Engineer: The target is a DAGKc domain-containing protein from Alphaproteobacteria, possibly just one domain of it: MIAPSVLDEILVFVNAQGGSADVVPKLREQWASIHFTHCFEDELCLEKPVREGDTANVYVVDGSEHCMKITSDPDFATGVLIAELSE

The starting minibinder is: SIPMARLLEHRRNMRILERIAQEILKRRPNAIIKVSTPLPNRFSIQIPDGDEVMLVLFDRKRFLEYAKDAQAAADDILDNGGGYDYDQ

Predicted starting complex, target first:
């Protein structure tokens, strides 16, 4: 489970830091219990983000050690996917 | 300018990813599968899984292994999952 207030904080942080892959280690430092992954927004087409930001969108993922699944339900989410927007 | 060799390499990489997607479709025939290579060392496959979407991210090293046998690649993805191999 990832609380909506934590998603809001992550969005603020990503807006401030930028949506490039460099943001992931910084996010892991702030929220060590959340698994963070980076991709490019145009790699995705089937799900909607839980938050939309200035330079990246935020998705939630339900991940086991063997796969990462993008979900729309934060109640089952264990991780966050930062999807970098192109110019 | 970007040379023709770079464009041809991208097209070759996309064809290999599409072959892997075709092997995945044999086991998931109604899936809408997206493959991408946004950078020369970044590869992704997105596979519907119920009301979720499985996202497999991998680097060039894994891509070269997958390119050797698309059926084995599809089996590895579907049986073992994509994992979080992003730190490679």
């Amino acid at each position: 489970m990832i609380a909506p207030s934590v998603l809001d904080e992550i969005l603020v942080f990503v807006n401030a830091q930028g949506g490039s892959a460099d943001v992931v280690p910084k996010l892991r430092e702030q929220w060590a219990s959340i698994h963070f992954t980076h991709c490019f927004e145009d790699e995705l087409c089937l799900e909607k983000p839980v938050r939309e930001g200035d330079t990246a969108n935020v998705y939630v993922v339900d991940g086991s050690e063997h796969c990462m699944k993008i979900t729309s339900d934060p109640d089952f989410a264990t991780g966050v996917l930062i999807a970098e927007l192109s110019e | 300018s970007i040379p023709m060799a770079r464009l041809l390499e991208h097209r070759r990489n996309m064809r290999i990813l599409e072959r892997i997607a075709q092997e995945i479709l044999k086991r998931r025939p109604n899936a809408i599968i997206k493959v991408s290579t946004p950078l020369p060392n970044r590869f992704s496959i997105q596979i519907p899984d119920g009301d979720e979407v499985m996202l497999v991210l991998f680097d060039r090293k894994r891509f070269l292994e997958y390119a050797k046998d698309a059926q084995a690649a599809a089996d590895d993805i579907l049986d073992n999952g994509g994992g979080y191999d992003y730190d490679q």

Analyst: All structures and binding outcomes here come from computation, not measurement.

Engineer: Were the binder to carry D49R/N80D, how would it fare against the starting template?

Analyst: Likely worse. Binder Asp49, on strand 2, forms a salt bridge with target Lys69, while Asn80 on helix 3 only grazes target His66. Arginine would put a positive charge beside that lysine, a plausible cost, but the variant cannot be placed reliably enough to tell. The template stays.

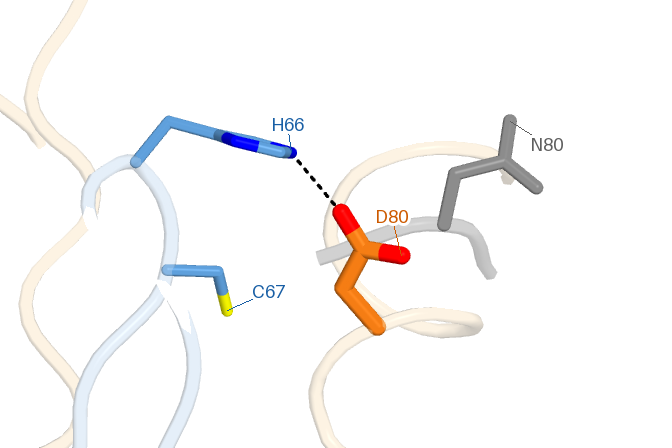
N80D near target His66 and Cys67, with the old side chain gray, the new one orange and target residues blue. Here and below, any dashes link polar atoms that lie close in one sampled model; the text follows the consensus of the predictions, so the two can differ.

Engineer: Is Q46F/V56I better, worse or the same for binding?

Analyst: Better, by prediction, so it becomes the template. On strand 2, Gln46 rests against target Leu44, whereas Phe46 also covers Cys45 and Glu47. On strand 3, Ile56 brushes target Cys67, where valine has no lasting contact. The salt bridge to target Lys69 passes from binder Asp49 to Glu52. Broader nonpolar coverage may explain the gain, though neither mutation is isolated.

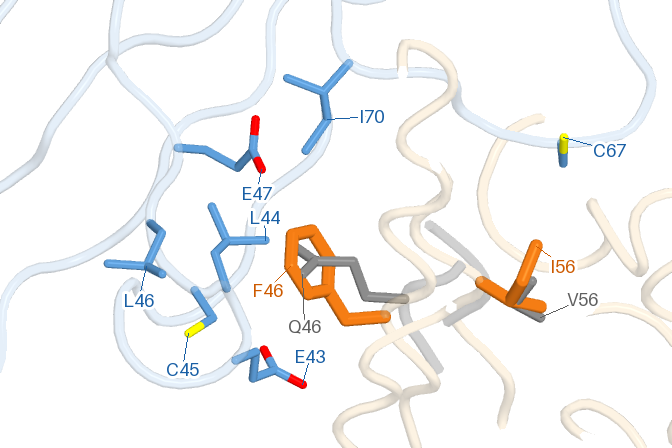
Q46F/V56I with target Leu44, Cys45, Glu47 and Cys67.

Engineer: What does L39V/L55H do to complex formation?

Analyst: It is predicted to be strongly disfavoured. Binder Leu39, in a loop, leans on target Phe40. Leu55, on strand 3, nestles among target Cys39, Leu44, Met68 and Leu81, and pairs backbones with Met68. The variant has no dependable placement, but polar histidine seems ill suited to that greasy patch, and valine shortens the reach toward Phe40.

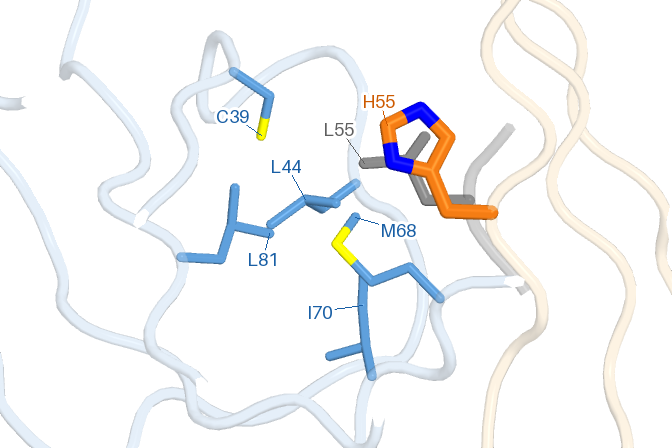
L55H among target Cys39, Leu44, Met68, Ile70 and Leu81.

Engineer: Does K34N/N80T outperform the template?

Analyst: No, it is expected to underperform badly. Binder Lys34, on strand 1, hydrogen bonds to the backbone of target Asp42 and Leu44. Asn34 bonds to the Glu43 backbone instead, and Thr80 skims target His66 just as asparagine does. Lysine's length and positive charge probably suit this acidic stretch.

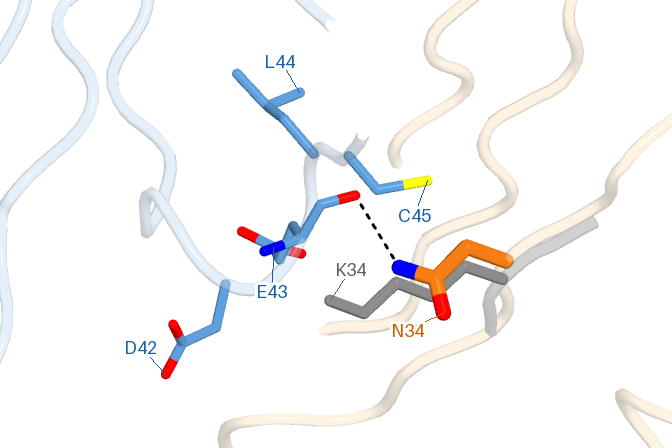
K34N beside target Asp42, Glu43 and Leu44.

Engineer: How would a binder carrying K34P/L55V fare?

Analyst: Likely far worse, and its position on the target is uncertain. Proline cannot supply Lys34's hydrogen bonds and tends to disrupt strands, while valine has less reach than Leu55 into the patch around target Met68. Either could be responsible.

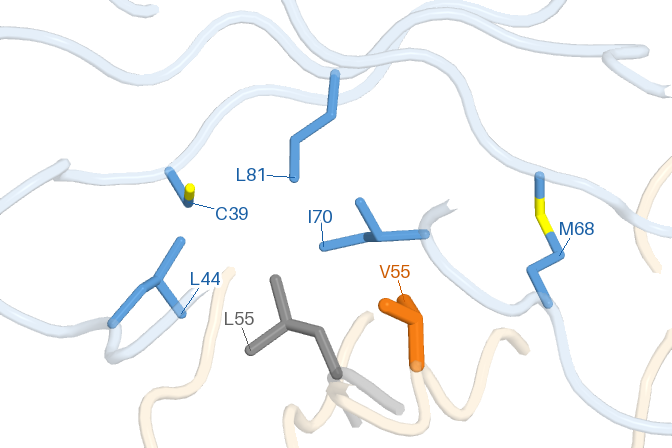
L55V facing target Cys39, Leu44, Met68 and Leu81.

Engineer: Is L55Y/L57I an improvement, a setback or neither?

Analyst: A predicted setback. Tyr55 keeps leucine's partners and adds a hydrogen bond to target Glu43. Further along strand 3, Leu57 lies against target Met68, but Ile57 merely brushes Thr37. That loss, or a strained fit for the ring, may outweigh the new bond.

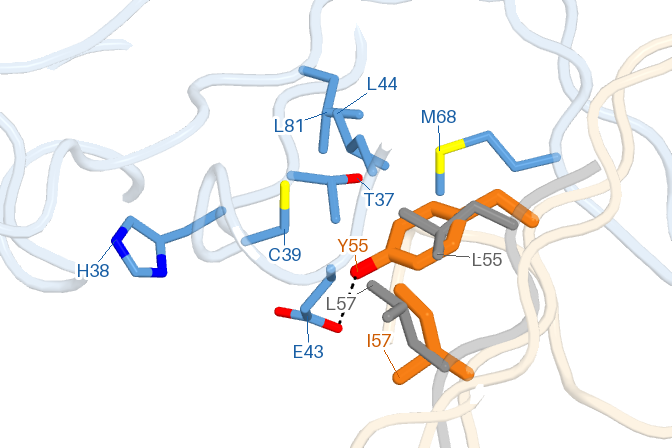
L55Y/L57I with target Thr37, Glu43, Leu44 and Met68.

Engineer: What is the effect of K34N/L55I on complex formation?

Analyst: It is predicted to be heavily disfavoured. Asn34 loses lysine's backbone hydrogen bonds. Ile55 still pairs with target Met68 and touches Ile70, but leaves Cys39, Leu44 and Leu81, while binder Phe46 shifts away from target Cys45 and Glu47. Isoleucine is just as hydrophobic as leucine, so shape may matter here too.

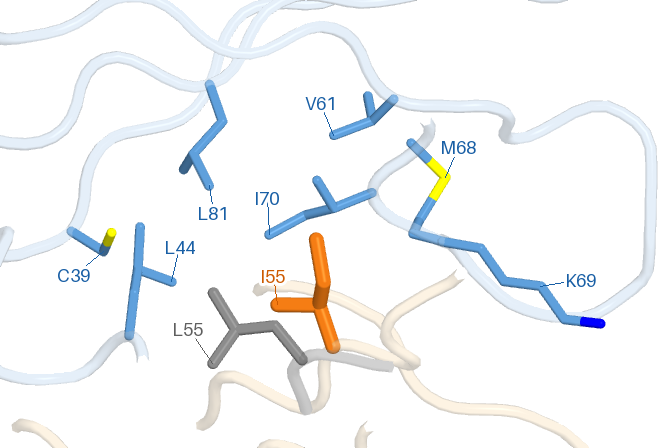
L55I near target Leu44, Met68, Ile70 and Leu81.

Engineer: Does L39V/L55Y beat the template?

Analyst: No, the prediction puts it far behind. Val39 lets go of target Phe40, and this time Tyr55 loses target Cys39 and Leu44. Binder Arg42 and Ser44 also give up their salt bridge and hydrogen bond to target Glu43, though Ser36 gains a bond there. The disturbance seems to spread beyond the mutated sites.

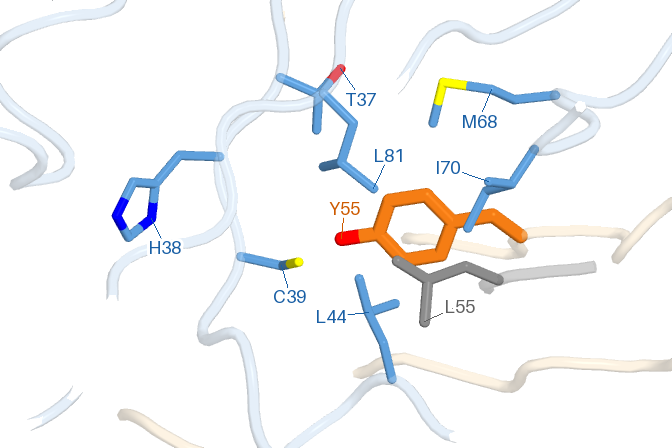
L55Y with target Cys39, Leu44, Met68, Ile70 and Leu81.

Engineer: How would the binder do with F46L/G81I?

Analyst: Likely better, and this is the new template. Leu46 holds target Leu44 and Cys45 but drops Glu47. On helix 3, Ile81 only grazes target Cys67, much as glycine does. Elsewhere, binder Asp49 regains its salt bridge with target Lys69, and Glu52 hydrogen bonds to target Thr71. Replacing glycine might steady the helix, but the mutated residues' own contacts don't explain the gain.

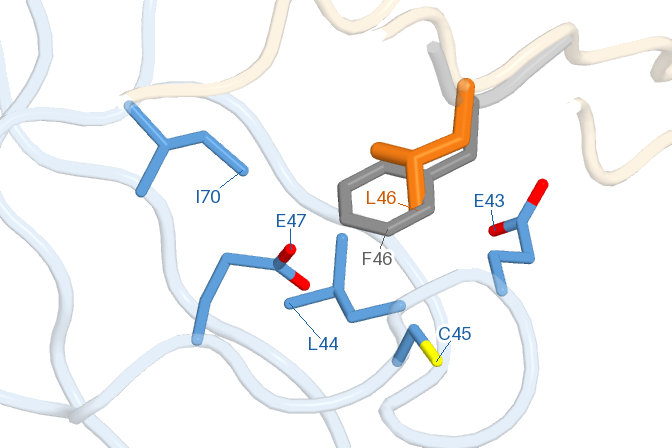
F46L beside target Leu44, Cys45 and Glu47.

Engineer: Is K34G/S36V better, worse or unchanged?

Analyst: Much worse in the prediction, with no trustworthy arrangement of the complex. Glycine removes the side chain that bonds to target Asp42 and Leu44. Binder Ser36, also on strand 1, sits against target Glu43, and valine would offer that carboxylate no polar partner.

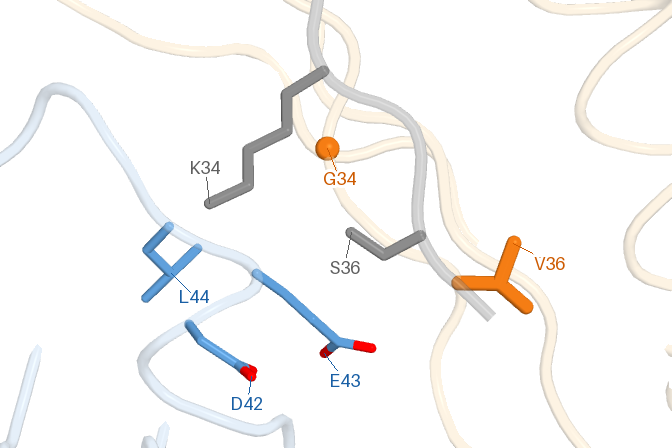
K34G/S36V by target Asp42, Glu43 and Leu44.

Engineer: How does L46F/P48K/L57T affect complex formation?

Analyst: It is predicted to be favoured, so all three mutations carry forward. Phe46 recovers target Glu47. On strand 2, Lys48 forms a salt bridge with that same glutamate, where proline has no stable contact. Thr57 keeps Leu57's backbone pairing with target His66 and adds hydrogen bonds to His66 and the Glu65 backbone. Binder Asp49 loses its bridge to target Lys69, but the added polar contacts plausibly more than compensate.

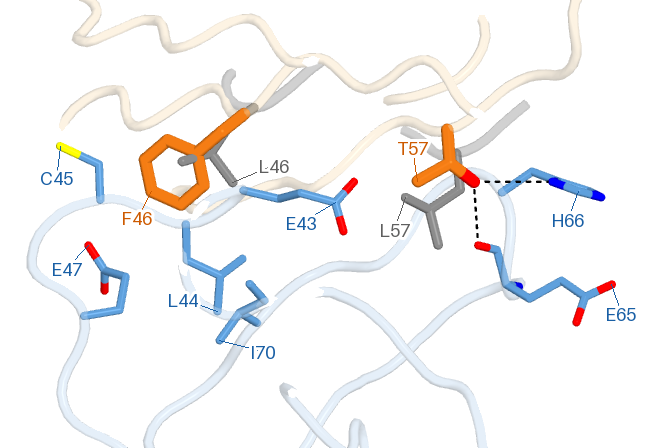
L46F/L57T with target Leu44, Cys45, Glu47, Glu65 and His66.

Engineer: Does L39E/R42Q/F46V outperform that template?

Analyst: No, it is expected to fall well short. Glu39 hardly meets target Phe40. Binder Arg42, in a loop, bonds to the backbone of target His38, lies along Cys39 and forms a salt bridge with Glu43, whereas Gln42 manages only a hydrogen bond to Glu43. Val46 retains just target Leu44. Every mutation sheds contacts, so the cost may be shared.

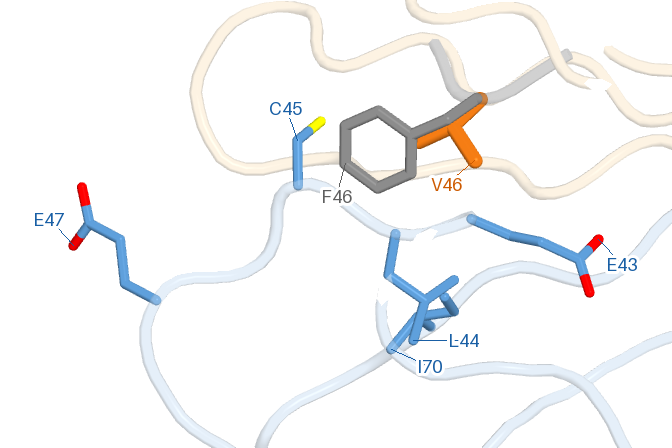
F46V next to target Leu44, Cys45 and Glu47.

Engineer: Suppose the binder carries K34L/R42E. How does it compare?

Analyst: Likely far worse, and it finds no convincing position. Leucine cannot make Lys34's side-chain hydrogen bonds, and Glu42 would face target Glu43 with a like charge. Removing positive charge from this acidic region is a reasonable explanation.

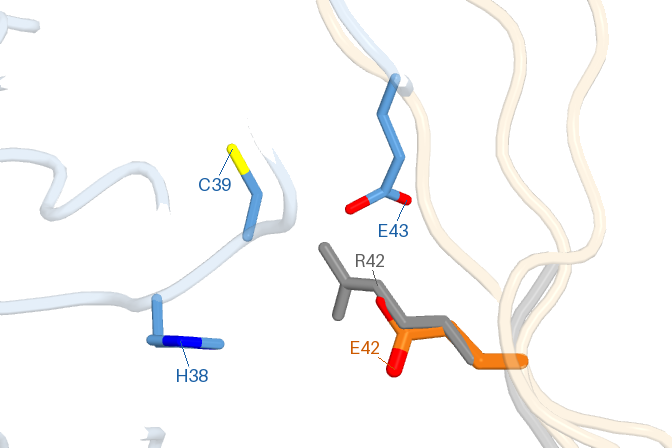
R42E, laid onto the template's pose, with target His38, Cys39 and Glu43.

Engineer: Is F46M/L55Y/I81R better, worse or about equal?

Analyst: Far worse, as modelled. Met46 loses target Glu47, and Arg81 makes no lasting contact. Tyr55 keeps leucine's partners and bonds to target Glu43, while binder Arg42 stops resting against target Cys39 and Glu43. Tyrosine may crowd the arginine, but the contacts don't fully account for so large a drop.

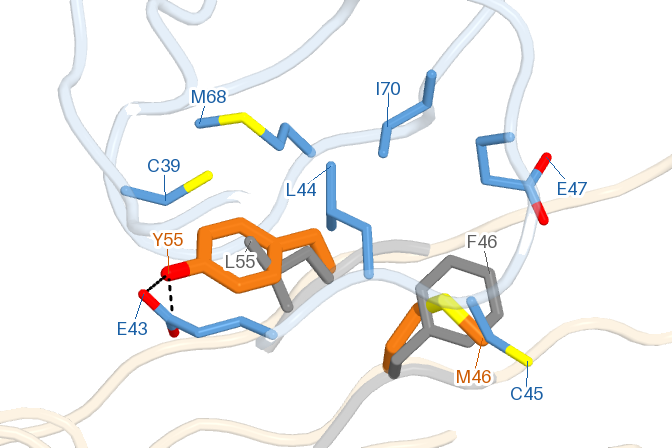
L55Y/F46M with target Cys39, Glu43, Leu44, Glu47 and Met68.

Engineer: What happens to complex formation with S36L/V53E?

Analyst: It is predicted to be sharply disfavoured, and the binder's placement is unreliable. Ser36 lightly touches target Asp42 and Glu43, an unpromising spot for leucine. Binder Val53, on strand 3, pairs backbones with target Ile70 and sits against both Ile70 and Glu47. Glutamate there would presumably suit neither the hydrophobic neighbour nor the acidic one.

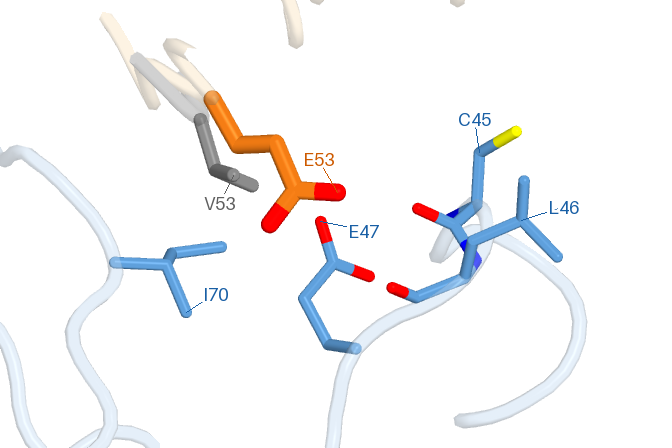
V53E beside target Glu47 and Ile70.

Engineer: Does P38M/L55A/Y84F do better than the template?

Analyst: No, it is computed to do much worse, with no well-defined complex. Binder Pro38, in a loop, fits against target Phe40 and Glu43, while Tyr84, in another loop, has no persistent contact. Methionine could loosen the first loop, and Ala55 would probably leave a gap by target Leu44 and Met68.

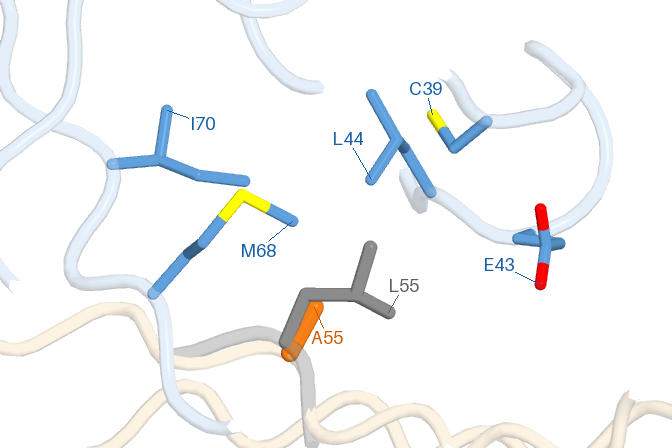
L55A, laid onto the template's pose, with target Cys39, Leu44 and Met68.

Engineer: With P38S/N80Y, how would the binder fare?

Analyst: Likely worse. Ser38 loses target Glu43 and only skims Phe40. Tyr80 settles against target Cys67, which asparagine merely brushes. Proline's ring and rigidity may be worth more than that added contact.

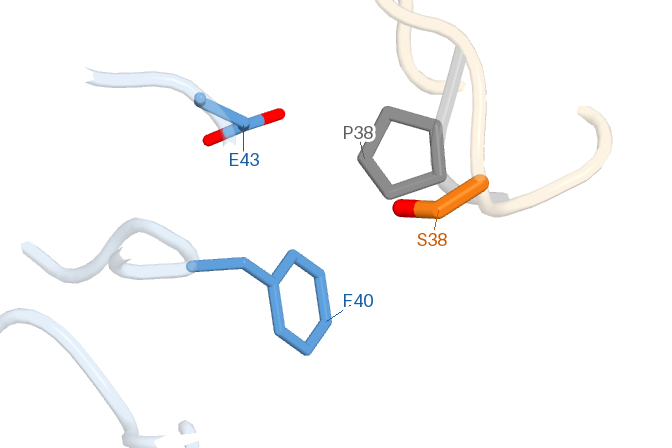
P38S near target Phe40 and Glu43.

Engineer: Is R42Q/I81M/Y86S better, worse or the same?

Analyst: Predicted to be far worse. Gln42 loses arginine's bond to target His38 and its salt bridge, leaving a faint touch on Glu43. Met81 has no stable contact, and neither does tyrosine or serine at loop position 86. Binder Thr57 also loses a hydrogen bond to target His66. Losing arginine is the likeliest cause, though it is not isolated.

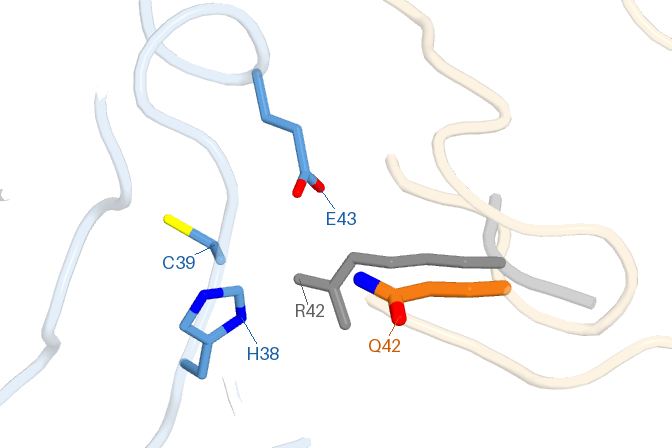
R42Q with target His38, Cys39 and Glu43.

Engineer: Which design comes out best overall?

Analyst: The one carrying Q46F/P48K/V56I/L57T/G81I relative to the start. It is predicted to bind far better, with a confidently modelled interface: SIPMARLLEHRRNMRILERIAQEILKRRPNAIIKVSTPLPNRFSIFIKDGDEVMLITFDRKRFLEYAKDAQAAADDILDNIGGYDYDQ

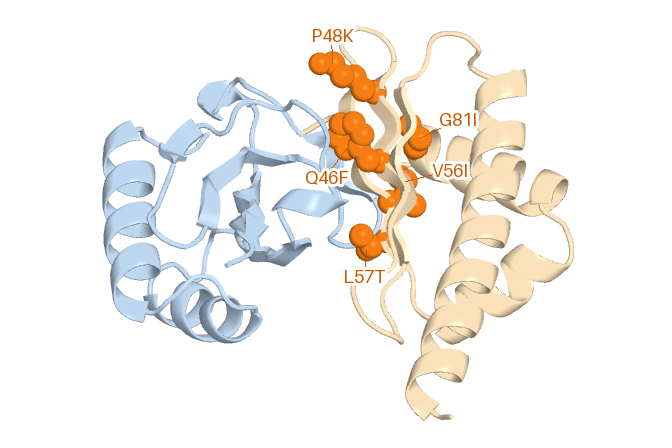
The whole final complex, with the target pale blue, the binder pale orange and side chains differing from the start as orange spheres.

Engineer: What does this target want from a binder?

Analyst: The predictions favour a strand that pairs with target His66, Met68 and Ile70 through binder Thr57, Leu55 and Val53. They prefer nonpolar valine at 53, leucine at 55 to fit among target Cys39, Leu44 and Met68, and a small hydrogen-bonding side chain at 57. Binder Phe46 covers target Leu44 and Cys45, with leucine also workable, and Pro38 and Leu39 cover target Phe40. Around the target's acidic Asp42, Glu43 and Glu47, they favour long, positive side chains: Lys34, Arg42 and Lys48.

They argue against replacing Lys34 or Arg42, putting acids near those target glutamates, trimming the residues over target Phe40, or making Leu55 smaller, polar, aromatic or beta-branched. Since every variant combines mutations, each single-position preference remains an inference.